# Mutational analysis of a minibinder against SecB

The target was the protein-export chaperone SecB from Vibrio.

Target sequence: MWEEQALRIKDINYPKLYVELNSSYDGDSEVVSTIAIQTAKSDLDESDNTVGVKMRAQFGFNHSESPESVQSDVPFWLEAQVEVVFEVSEENKTSIQEIDEWLENNSPRIVYPYLREAVHSLAAKSGLEDLTLPLLKL

Starting minibinder: QLEIYISVFFWDGNKLSENREILGIEDENGEILLSVDARLRFRDGKLEIKISLSDEDEDREIEVTKDVDEDITKEEIQEIVDELLEELQQ

Folding the sequences together gives this model.
Amino acid sequence: MWEEQALRIKDINYPKLYVELNSSYDGDSEVVSTIAIQTAKSDLDESDNTVGVKMRAQFGFNHSESPESVQSDVPFWLEAQVEVVFEVSEENKTSIQEIDEWLENNSPRIVYPYLREAVHSLAAKSGLEDLTLPLLKL
Amino acid sequence: QLEIYISVFFWDGNKLSENREILGIEDENGEILLSVDARLRFRDGKLEIKISLSDEDEDREIEVTKDVDEDITKEEIQEIVDELLEELQQ
Repeated sequence: MWEEQALRIKDINYPKLYVELNSSYDGDSEVVSTIAIQTAKSDLDESDNTVGVKMRAQFGFNHSESPESVQSDVPFWLEAQVEVVFEVSEENKTSIQEIDEWLENNSPRIVYPYLREAVHSLAAKSGLEDLTLPLLKL
Repeated sequence: QLEIYISVFFWDGNKLSENREILGIEDENGEILLSVDARLRFRDGKLEIKISLSDEDEDREIEVTKDVDEDITKEEIQEIVDELLEELQQ
């Protein structure tokens, strides 16, 4: 028997899907690779009882200067963003505290697979078929 | 040579309730040289920040709560994060 969840997925969006091979990369340099994975969540929007969770993965971005700059000496650059909007059921009378705890405990494992698939799909289209996001202990 | 920058990530362009960043720096063999786990939560005029940094030798952590203006900008939050990262890497 399935339990009724206090939150359900309303929308899944991909605000950014980017991959670019670095044509100037010659393969002779030993490269330190940077991988960044971010997550953010919104407050409850009481007008429609929704909360949002957004995740981003970046490969080859230069986190020593700015979030938009890329490393020059890497074989590729990749960014994927996923947004999931959850709807909170009013019939269950879930408190704000309970929503926060549920999102903290459950949303990473719900959202991360979408991000992981997006990265894999982008990479595969560019011939980077071995690229997978790590299994995060969230 | 390796510097760390944690980028603050906004929901819906202008609003942040909670942010987490996991940053890994790997060598050419795929071994982790440095990892960072930073959590930011903004609620009721308070900004809570927890940053954990791990390398081969040690783990370090800093956790602070600051009273901030409800209109605090991304740039102001970034300055706070940069200061904490500098302290953590001493």

All structures and effects on binding below came from computational assessment of the modelled interface, and none was measured.

## Round 1

I4R + W11R was predicted to be neutral, so the starting design remained the reference. Binder loop residue Trp11 had lain against target Ser42, Gly52, Val53, Lys54 and Glu83, whereas arginine hydrogen-bonded to target Thr50. In binder strand 1, Arg4 only grazed target His63. New polar contacts, including bonds from binder Ser17 to the target backbone, may have offset the lost aromatic packing.

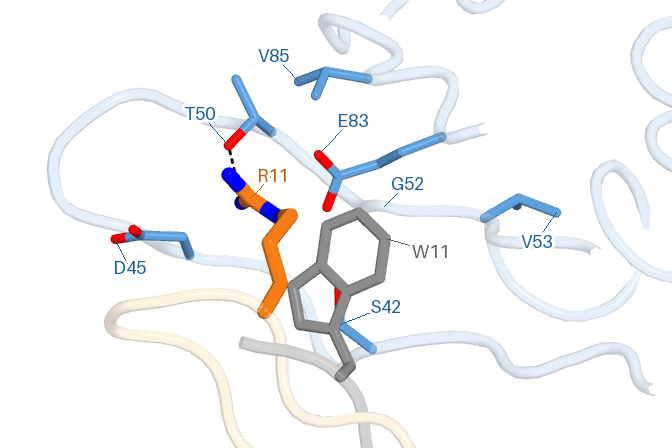
W11R near target Ser42, Thr50, Gly52 and Glu83, with the old side chain gray, the new one orange and target residues blue. Here and below, any dashes link polar atoms that lie close in one sampled model; the description keeps to bonds found in a majority of the models.

## Round 2

E21Y + I25Y was predicted to be tolerated, without gain, and was not kept. Both positions, in binder strand 2, had made only marginal contact. Tyr21 packed against target Ala36 and Tyr25 against target Val32, but binder Leu23 lost target Thr34, so the larger rings may simply have redistributed the packing.

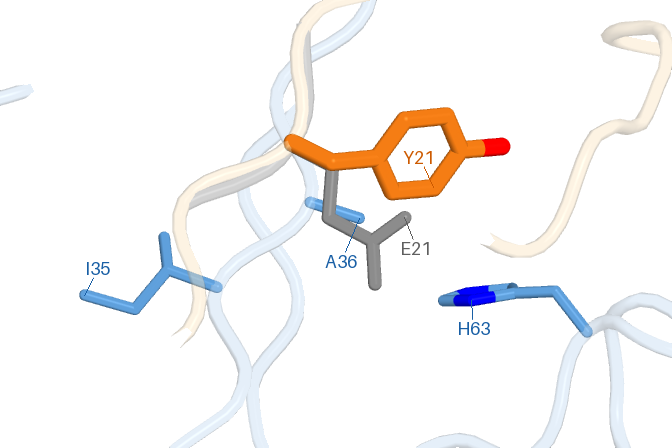
E21Y near target Ile35, Ala36 and His63, with the old binder superposed on the new pose.

## Round 3

The calculation neither favored nor disfavored I4N + Y5N, and the reference stood. Binder loop residue Tyr5 had rested on target His63, Ser64 and Pro67. Asn5 made no stable contact, and Asn4 merely brushed target Ser64. The pose shifted and binder Leu16 reached target Gln38, suggesting that the ring was dispensable at this stage.

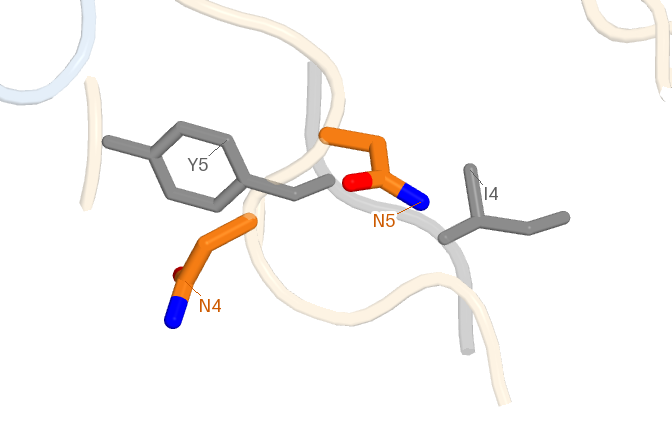
I4N + Y5N, with the old binder superposed on the new pose and no target residue near enough to draw.

## Round 4

S7E + E26F was predicted to be beneficial and became the reference. In the binder loop, Ser7 had hydrogen-bonded to target Arg56; glutamate formed a salt bridge with it and added a backbone-mediated bond to target Gln38. In strand 2, Phe26 replaced a barely engaged glutamate, pairing with the backbone of target Ser33 and packing on Ile35. Both charge complementarity and nonpolar burial could have contributed.

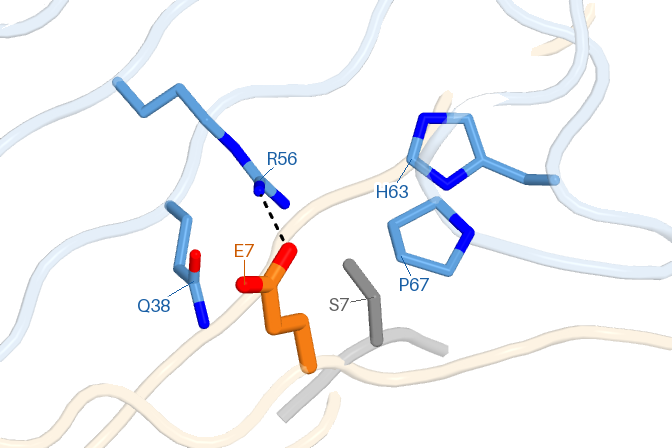
S7E near target Gln38, Arg56, His63 and Pro67.

## Round 5

The calculation favored Y5F + G24F, and both mutations were carried forward. Binder position 5 kept its backbone bond with target His63 while its ring moved from target Pro67 to Glu65. Binder Phe24, like the glycine before it, paired with the backbone of target Ile35. Phenylalanine suits a strand better than glycine and may have steadied this pairing. Binder Phe9 also gained packing on target Thr39, Met55 and Gln81.

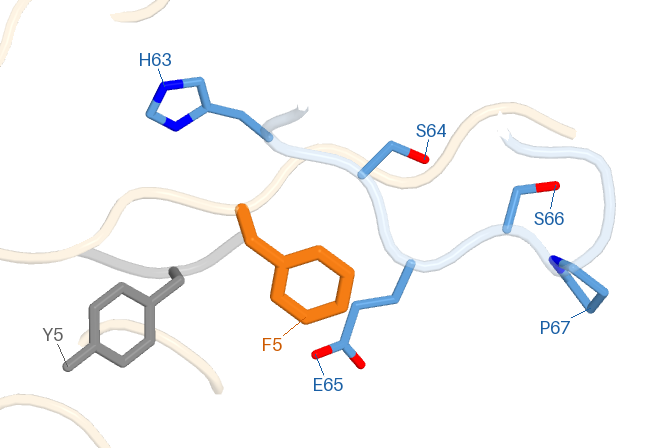
Y5F beside target residues His63 to Pro67.

## Round 6

F10E + E28K was predicted to be deleterious and was discarded. Binder loop residue Phe10 had lightly touched target Ala40 and Lys54, and glutamate made no lasting contact. In another binder loop, Lys28 gained packing on target Glu30 and a backbone bond with Val31. However, binder Phe9 lost target Thr39, Met55 and Gln81, which may have outweighed those gains.

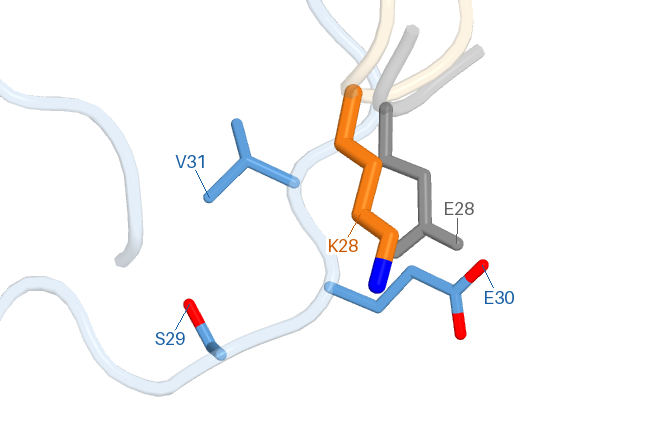
E28K near target Ser29, Glu30 and Val31.

## Round 7

E7Y + F26Y was disfavored by the calculation, leaving the reference in place. Binder Tyr7 packed on target His63 and Pro67 but gave up the salt bridge to Arg56, and binder Phe5 lost its backbone bond with target His63. Binder Tyr26 reproduced the contacts of phenylalanine. The missing charge pair was a plausible cause, although a cost from the added hydroxyl at position 26 could not be excluded.

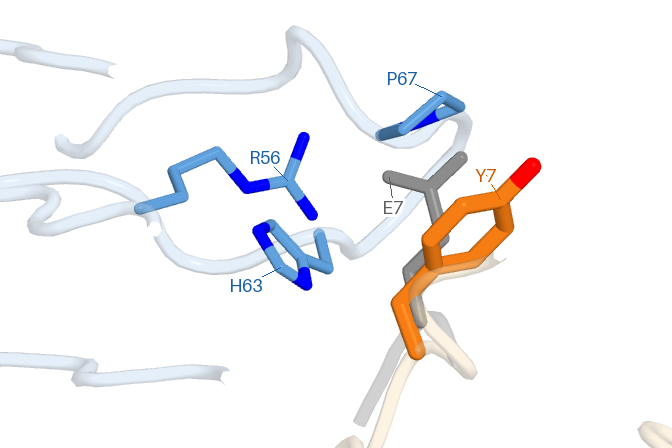
E7Y near target Arg56, His63 and Pro67.

## Round 8

F9Y + E21Q was predicted to be damaging and was not retained. Binder loop residue Phe9 had covered target Gln38, Thr39, Lys54, Met55, Arg56 and Gln81. Tyrosine gained Ala40 but lost Met55 and Gln81, perhaps because its hydroxyl was awkward to accommodate there. Binder Gln21 kept the glutamate's hydrogen bond and packing with target Gln38, although it removed a negative charge.

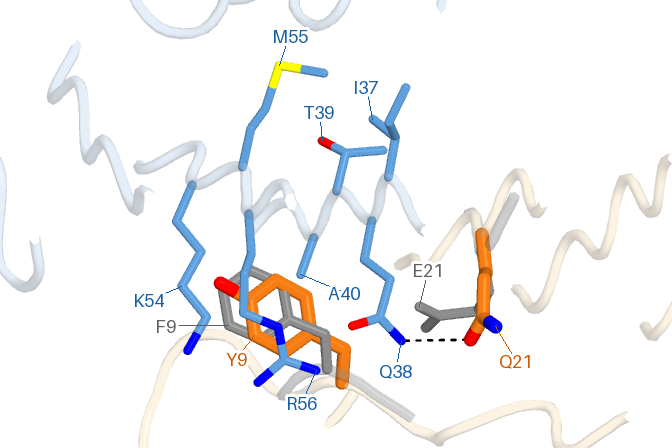
F9Y + E21Q near target Ile37 to Ala40 and Lys54 to Arg56.

## Round 9

W11P + N19G was predicted to be advantageous and gave a new reference. Both binder side chains shrank: Pro11 retained only target Ser42 from the broad tryptophan footprint, and Gly19 in strand 2 largely released target Ala40. Between them, binder Lys15 and Ser17 formed backbone bonds with target Asp43 and Lys41, respectively, and binder Leu16 packed on Ala40. Reduced bulk or altered backbone preferences may have let this segment lie along the target strand.

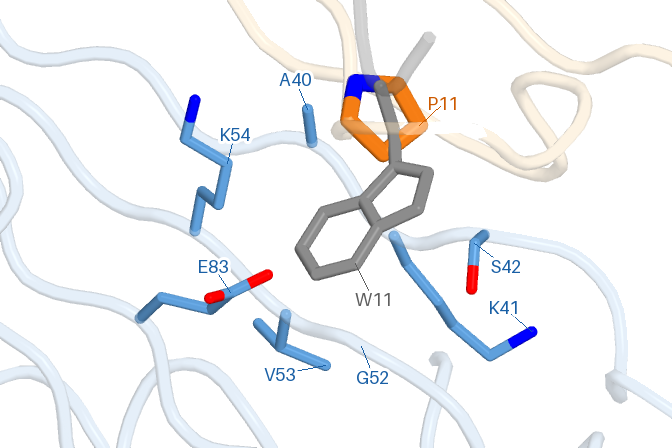
W11P near target Ala40 to Ser42, Gly52 to Lys54 and Glu83.

## Round 10

The calculation strongly disfavored P11M + E28D, which was dropped. Binder Met11 recovered much of the earlier tryptophan footprint, including target Ala40, Lys41, Gly52 and Lys54. Binder Asp28 no longer approached the like-charged target Glu30. Despite these apparent gains, binder Lys15 lost its backbone bond with target Asp43, and binder Glu7 its bond to target Gln38. Loop geometry may have mattered more than side-chain coverage.

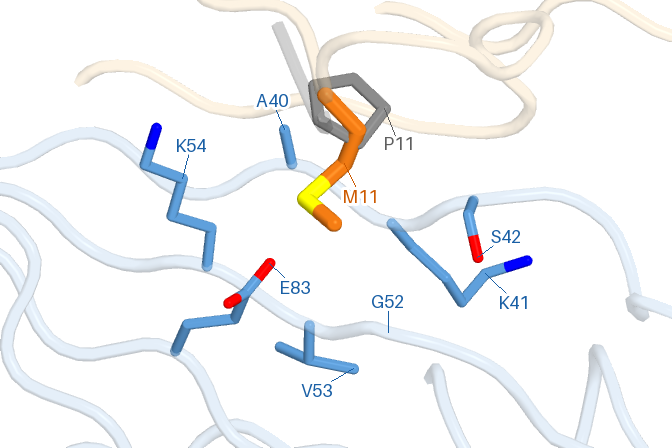
P11M near target Ala40 to Ser42, Gly52 to Lys54 and Glu83.

## Round 11

F5Y + F10Q was predicted to be deleterious, and the reference was unchanged. Binder Tyr5 kept the backbone bond with target His63 and packed on Pro67 instead of Glu65. Binder Gln10 touched target Ala40 and Lys54 as faintly as phenylalanine had. The cost may have been indirect, since binder Phe9, Leu16 and Ile22 each lost some packing on the target.

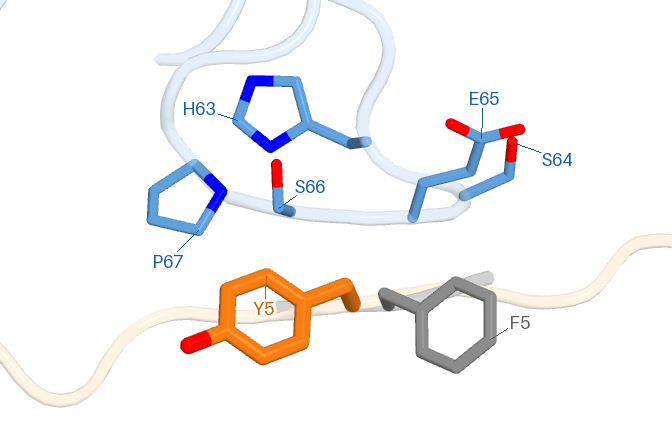
F5Y beside target residues His63 to Pro67.

## Round 12

F9M + I22P was predicted to be severely damaging and was rejected. The complex could not be modelled reliably, so no new contacts could be assigned. Binder Ile22 in strand 2 had both packed on target Ile37 and paired with its backbone. Proline lacks an amide hydrogen and could have broken that pairing, although the replacement of the extensively packed binder Phe9 may also have contributed.

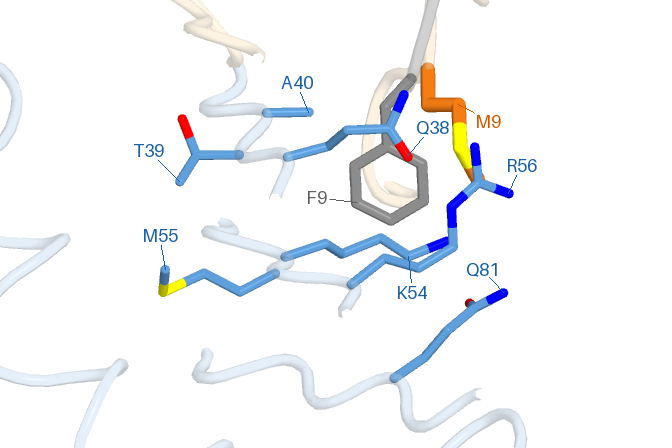
F9M near target Gln38 to Ala40, Lys54 to Arg56 and Gln81, with the variant superposed on the earlier pose.

## Round 13

F5Y + F9L was favored by the calculation and became the reference. Binder Leu9 kept the phenylalanine's packing on target Gln38 to Ala40 and Lys54 to Arg56, losing only Gln81. Binder Tyr5 retained just the backbone bond with target His63. Binder Glu7 added a backbone-mediated bond to target Arg56, and binder Ser17 bonded to the backbone of target Lys41 and Ser42. A compact hydrophobic side chain may have allowed closer seating, though F9L was not tested alone.

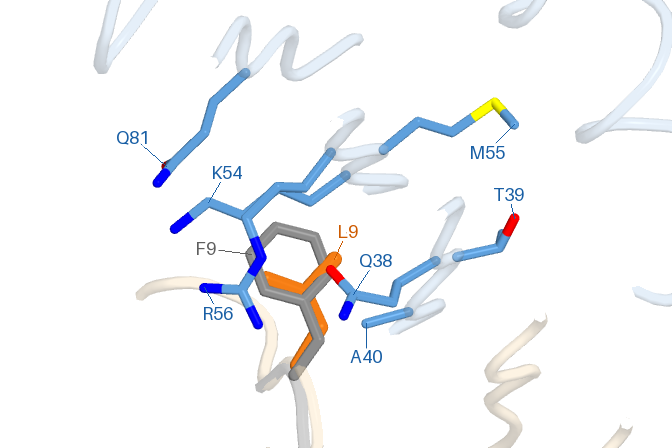
F9L near target Gln38 to Ala40, Lys54 to Arg56 and Gln81.

## Round 14

E21M + L40I was predicted to be damaging and was set aside. Binder Met21 kept the glutamate's packing on target Gln38 and extended to His63. Position 40, in binder strand 3, had no stable target contact as either residue. Binder Glu7 and Asn14 lost hydrogen bonds to target Arg56 and Asp43, respectively, but the local contacts did not explain why.

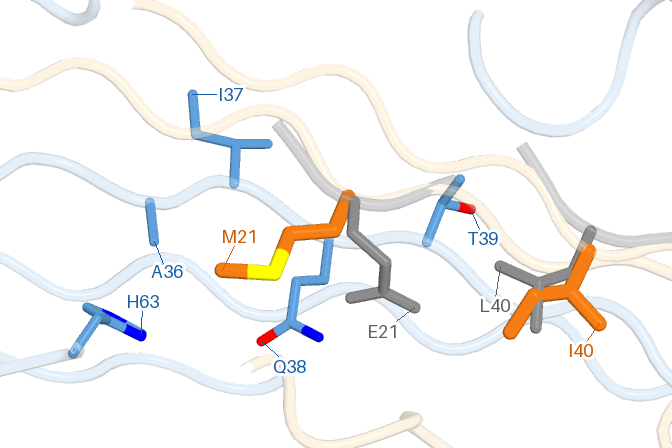
E21M near target Ala36 to Thr39 and His63.

## Round 15

N14G + E28K was predicted to be neutral and was not adopted. Binder loop residue Asn14 had bonded to the backbone of target Asp43 and packed on Asp45, and glycine gave up both interactions. Binder Lys28, replacing an unengaged glutamate, paired with the backbone of target Val31, while binder Asp12 gained contacts with target Lys54 and Glu83. These changes may have roughly cancelled.

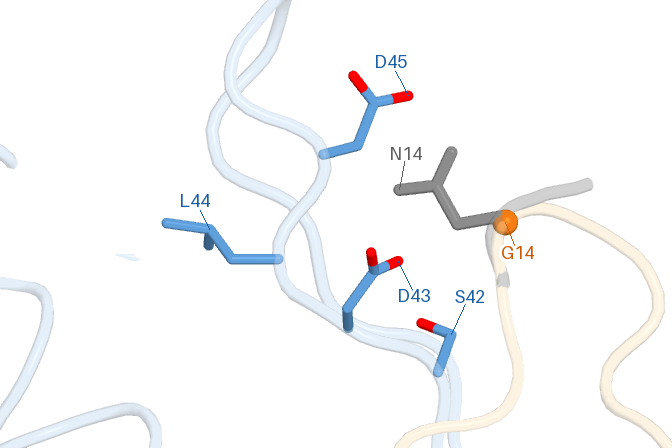
N14G beside target residues Ser42 to Asp45.

## Round 16

F10E + E28K, applied to the newer reference, was predicted to be strongly deleterious and was discarded. Binder Lys28 packed on target Glu30, and binder Glu10 scarcely reached target Lys54. As in round 6, binder position 9 lost target Thr39 and Met55. Since E28K had been tolerated alongside N14G, suspicion fell on F10E, with Phe10 possibly supporting the binder loop despite its slight target contact.

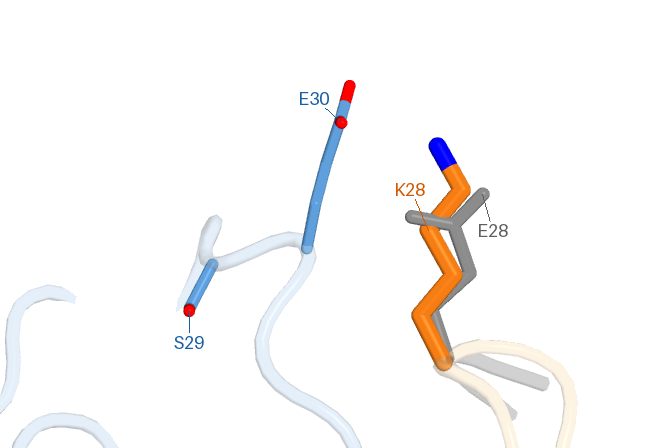
E28K near target Ser29 and Glu30.

## Round 17

E18D + G30A was strongly disfavored by the calculation, and the reference stood. In binder strand 2, Asp18 kept the backbone pairing with target Lys41, but its packing moved from target Glu104 to Lys41 without escaping the like charge. Binder loop residue Ala30 lost the glycine's faint contact with target Val31. The salt bridge from binder Asp12 to target Lys54 also disappeared. Aspartate's poor strand propensity or the loss of a flexible glycine could have been responsible.

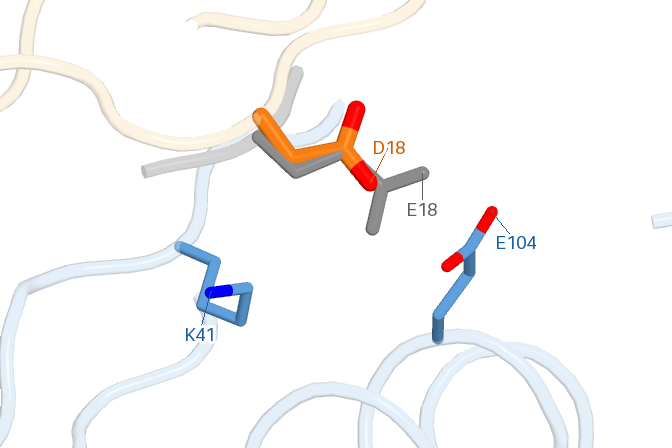
E18D near target Lys41 and Glu104.

## Round 18

E21M + E56P was predicted to be tolerated but brought no advantage and was not kept. Binder Met21 again added target His63 to the packing on Gln38, and binder loop position 56 had no stable target contact before or after. The contrast with round 14 hinted that L40I had been the liability there, possibly through the binder's own fold.

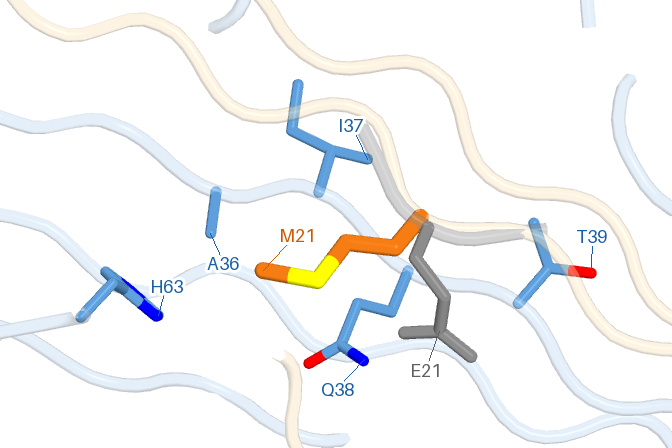
E21M near target Ala36 to Thr39 and His63.

## Round 19

D12Y + R20N was predicted to be highly damaging and was rejected. Binder loop residue Asp12 had formed a salt bridge with target Lys54, despite lying near Glu83. Tyrosine instead packed on target Ser42, Val51, Gly52 and Val85, and binder Asn14 and Ser17 lost contacts with target Asp43. Binder Asn20 preserved the arginine's strand pairing with target Thr39. The new packing apparently could not compensate for the lost polar contacts.

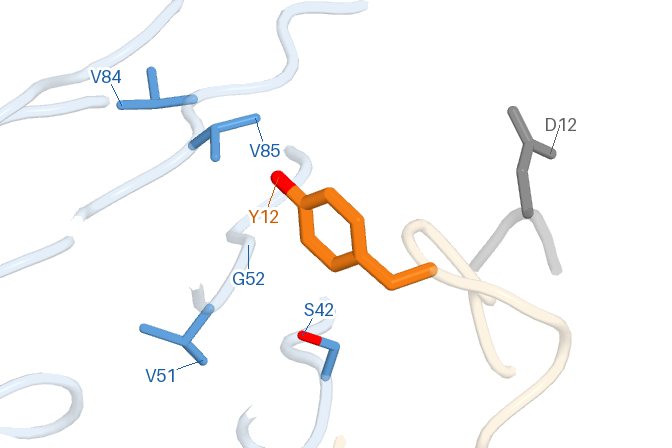
D12Y near target Ser42, Val51, Gly52, Val84 and Val85, with the old binder superposed on the new pose.

## Final design and interface preferences

The best design was that of round 13, carrying S7E + F9L + W11P + N19G + G24F + E26F, with binder position 5 restored to tyrosine. It was strongly favored over the starting design by the calculation, and its interface was predicted with confidence.

Final sequence: QLEIYIEVLFPDGNKLSEGREILFIFDENGEILLSVDARLRFRDGKLEIKISLSDEDEDREIEVTKDVDEDITKEEIQEIVDELLEELQQ

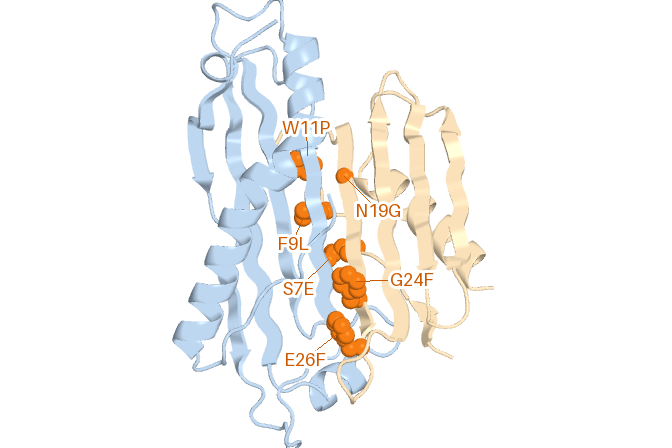
The final complex, with the target pale blue, the binder pale orange and side chains differing from the start as orange spheres.

The predictions favored a binder that paired its backbone along target Ser33 to Asp43, using binder positions 15, 17, 18, 20, 22, 24 and 26. Strand-compatible residues suited most of this stretch, with phenylalanine at 24 and 26, while Pro11 and Gly19 were favored together. Because mutations came in pairs, preferences at individual positions remained inferences.

Beside this strand, the predictions favored leucine at binder position 9, against target Gln38 to Ala40 and Lys54 to Arg56, flanked by acidic binder residues 7 and 12 for target Arg56 and Lys54. Binder Arg41 and Arg43, never mutated, complemented target Asp100 and Glu104.

The calculation disfavored variants that replaced those acidic loop residues with tyrosine, made binder Phe10 polar, exchanged Pro11 for methionine, or placed aspartate at 18 or proline at 22. Added side-chain packing generally brought no predicted benefit when backbone bonds or salt bridges were lost with it.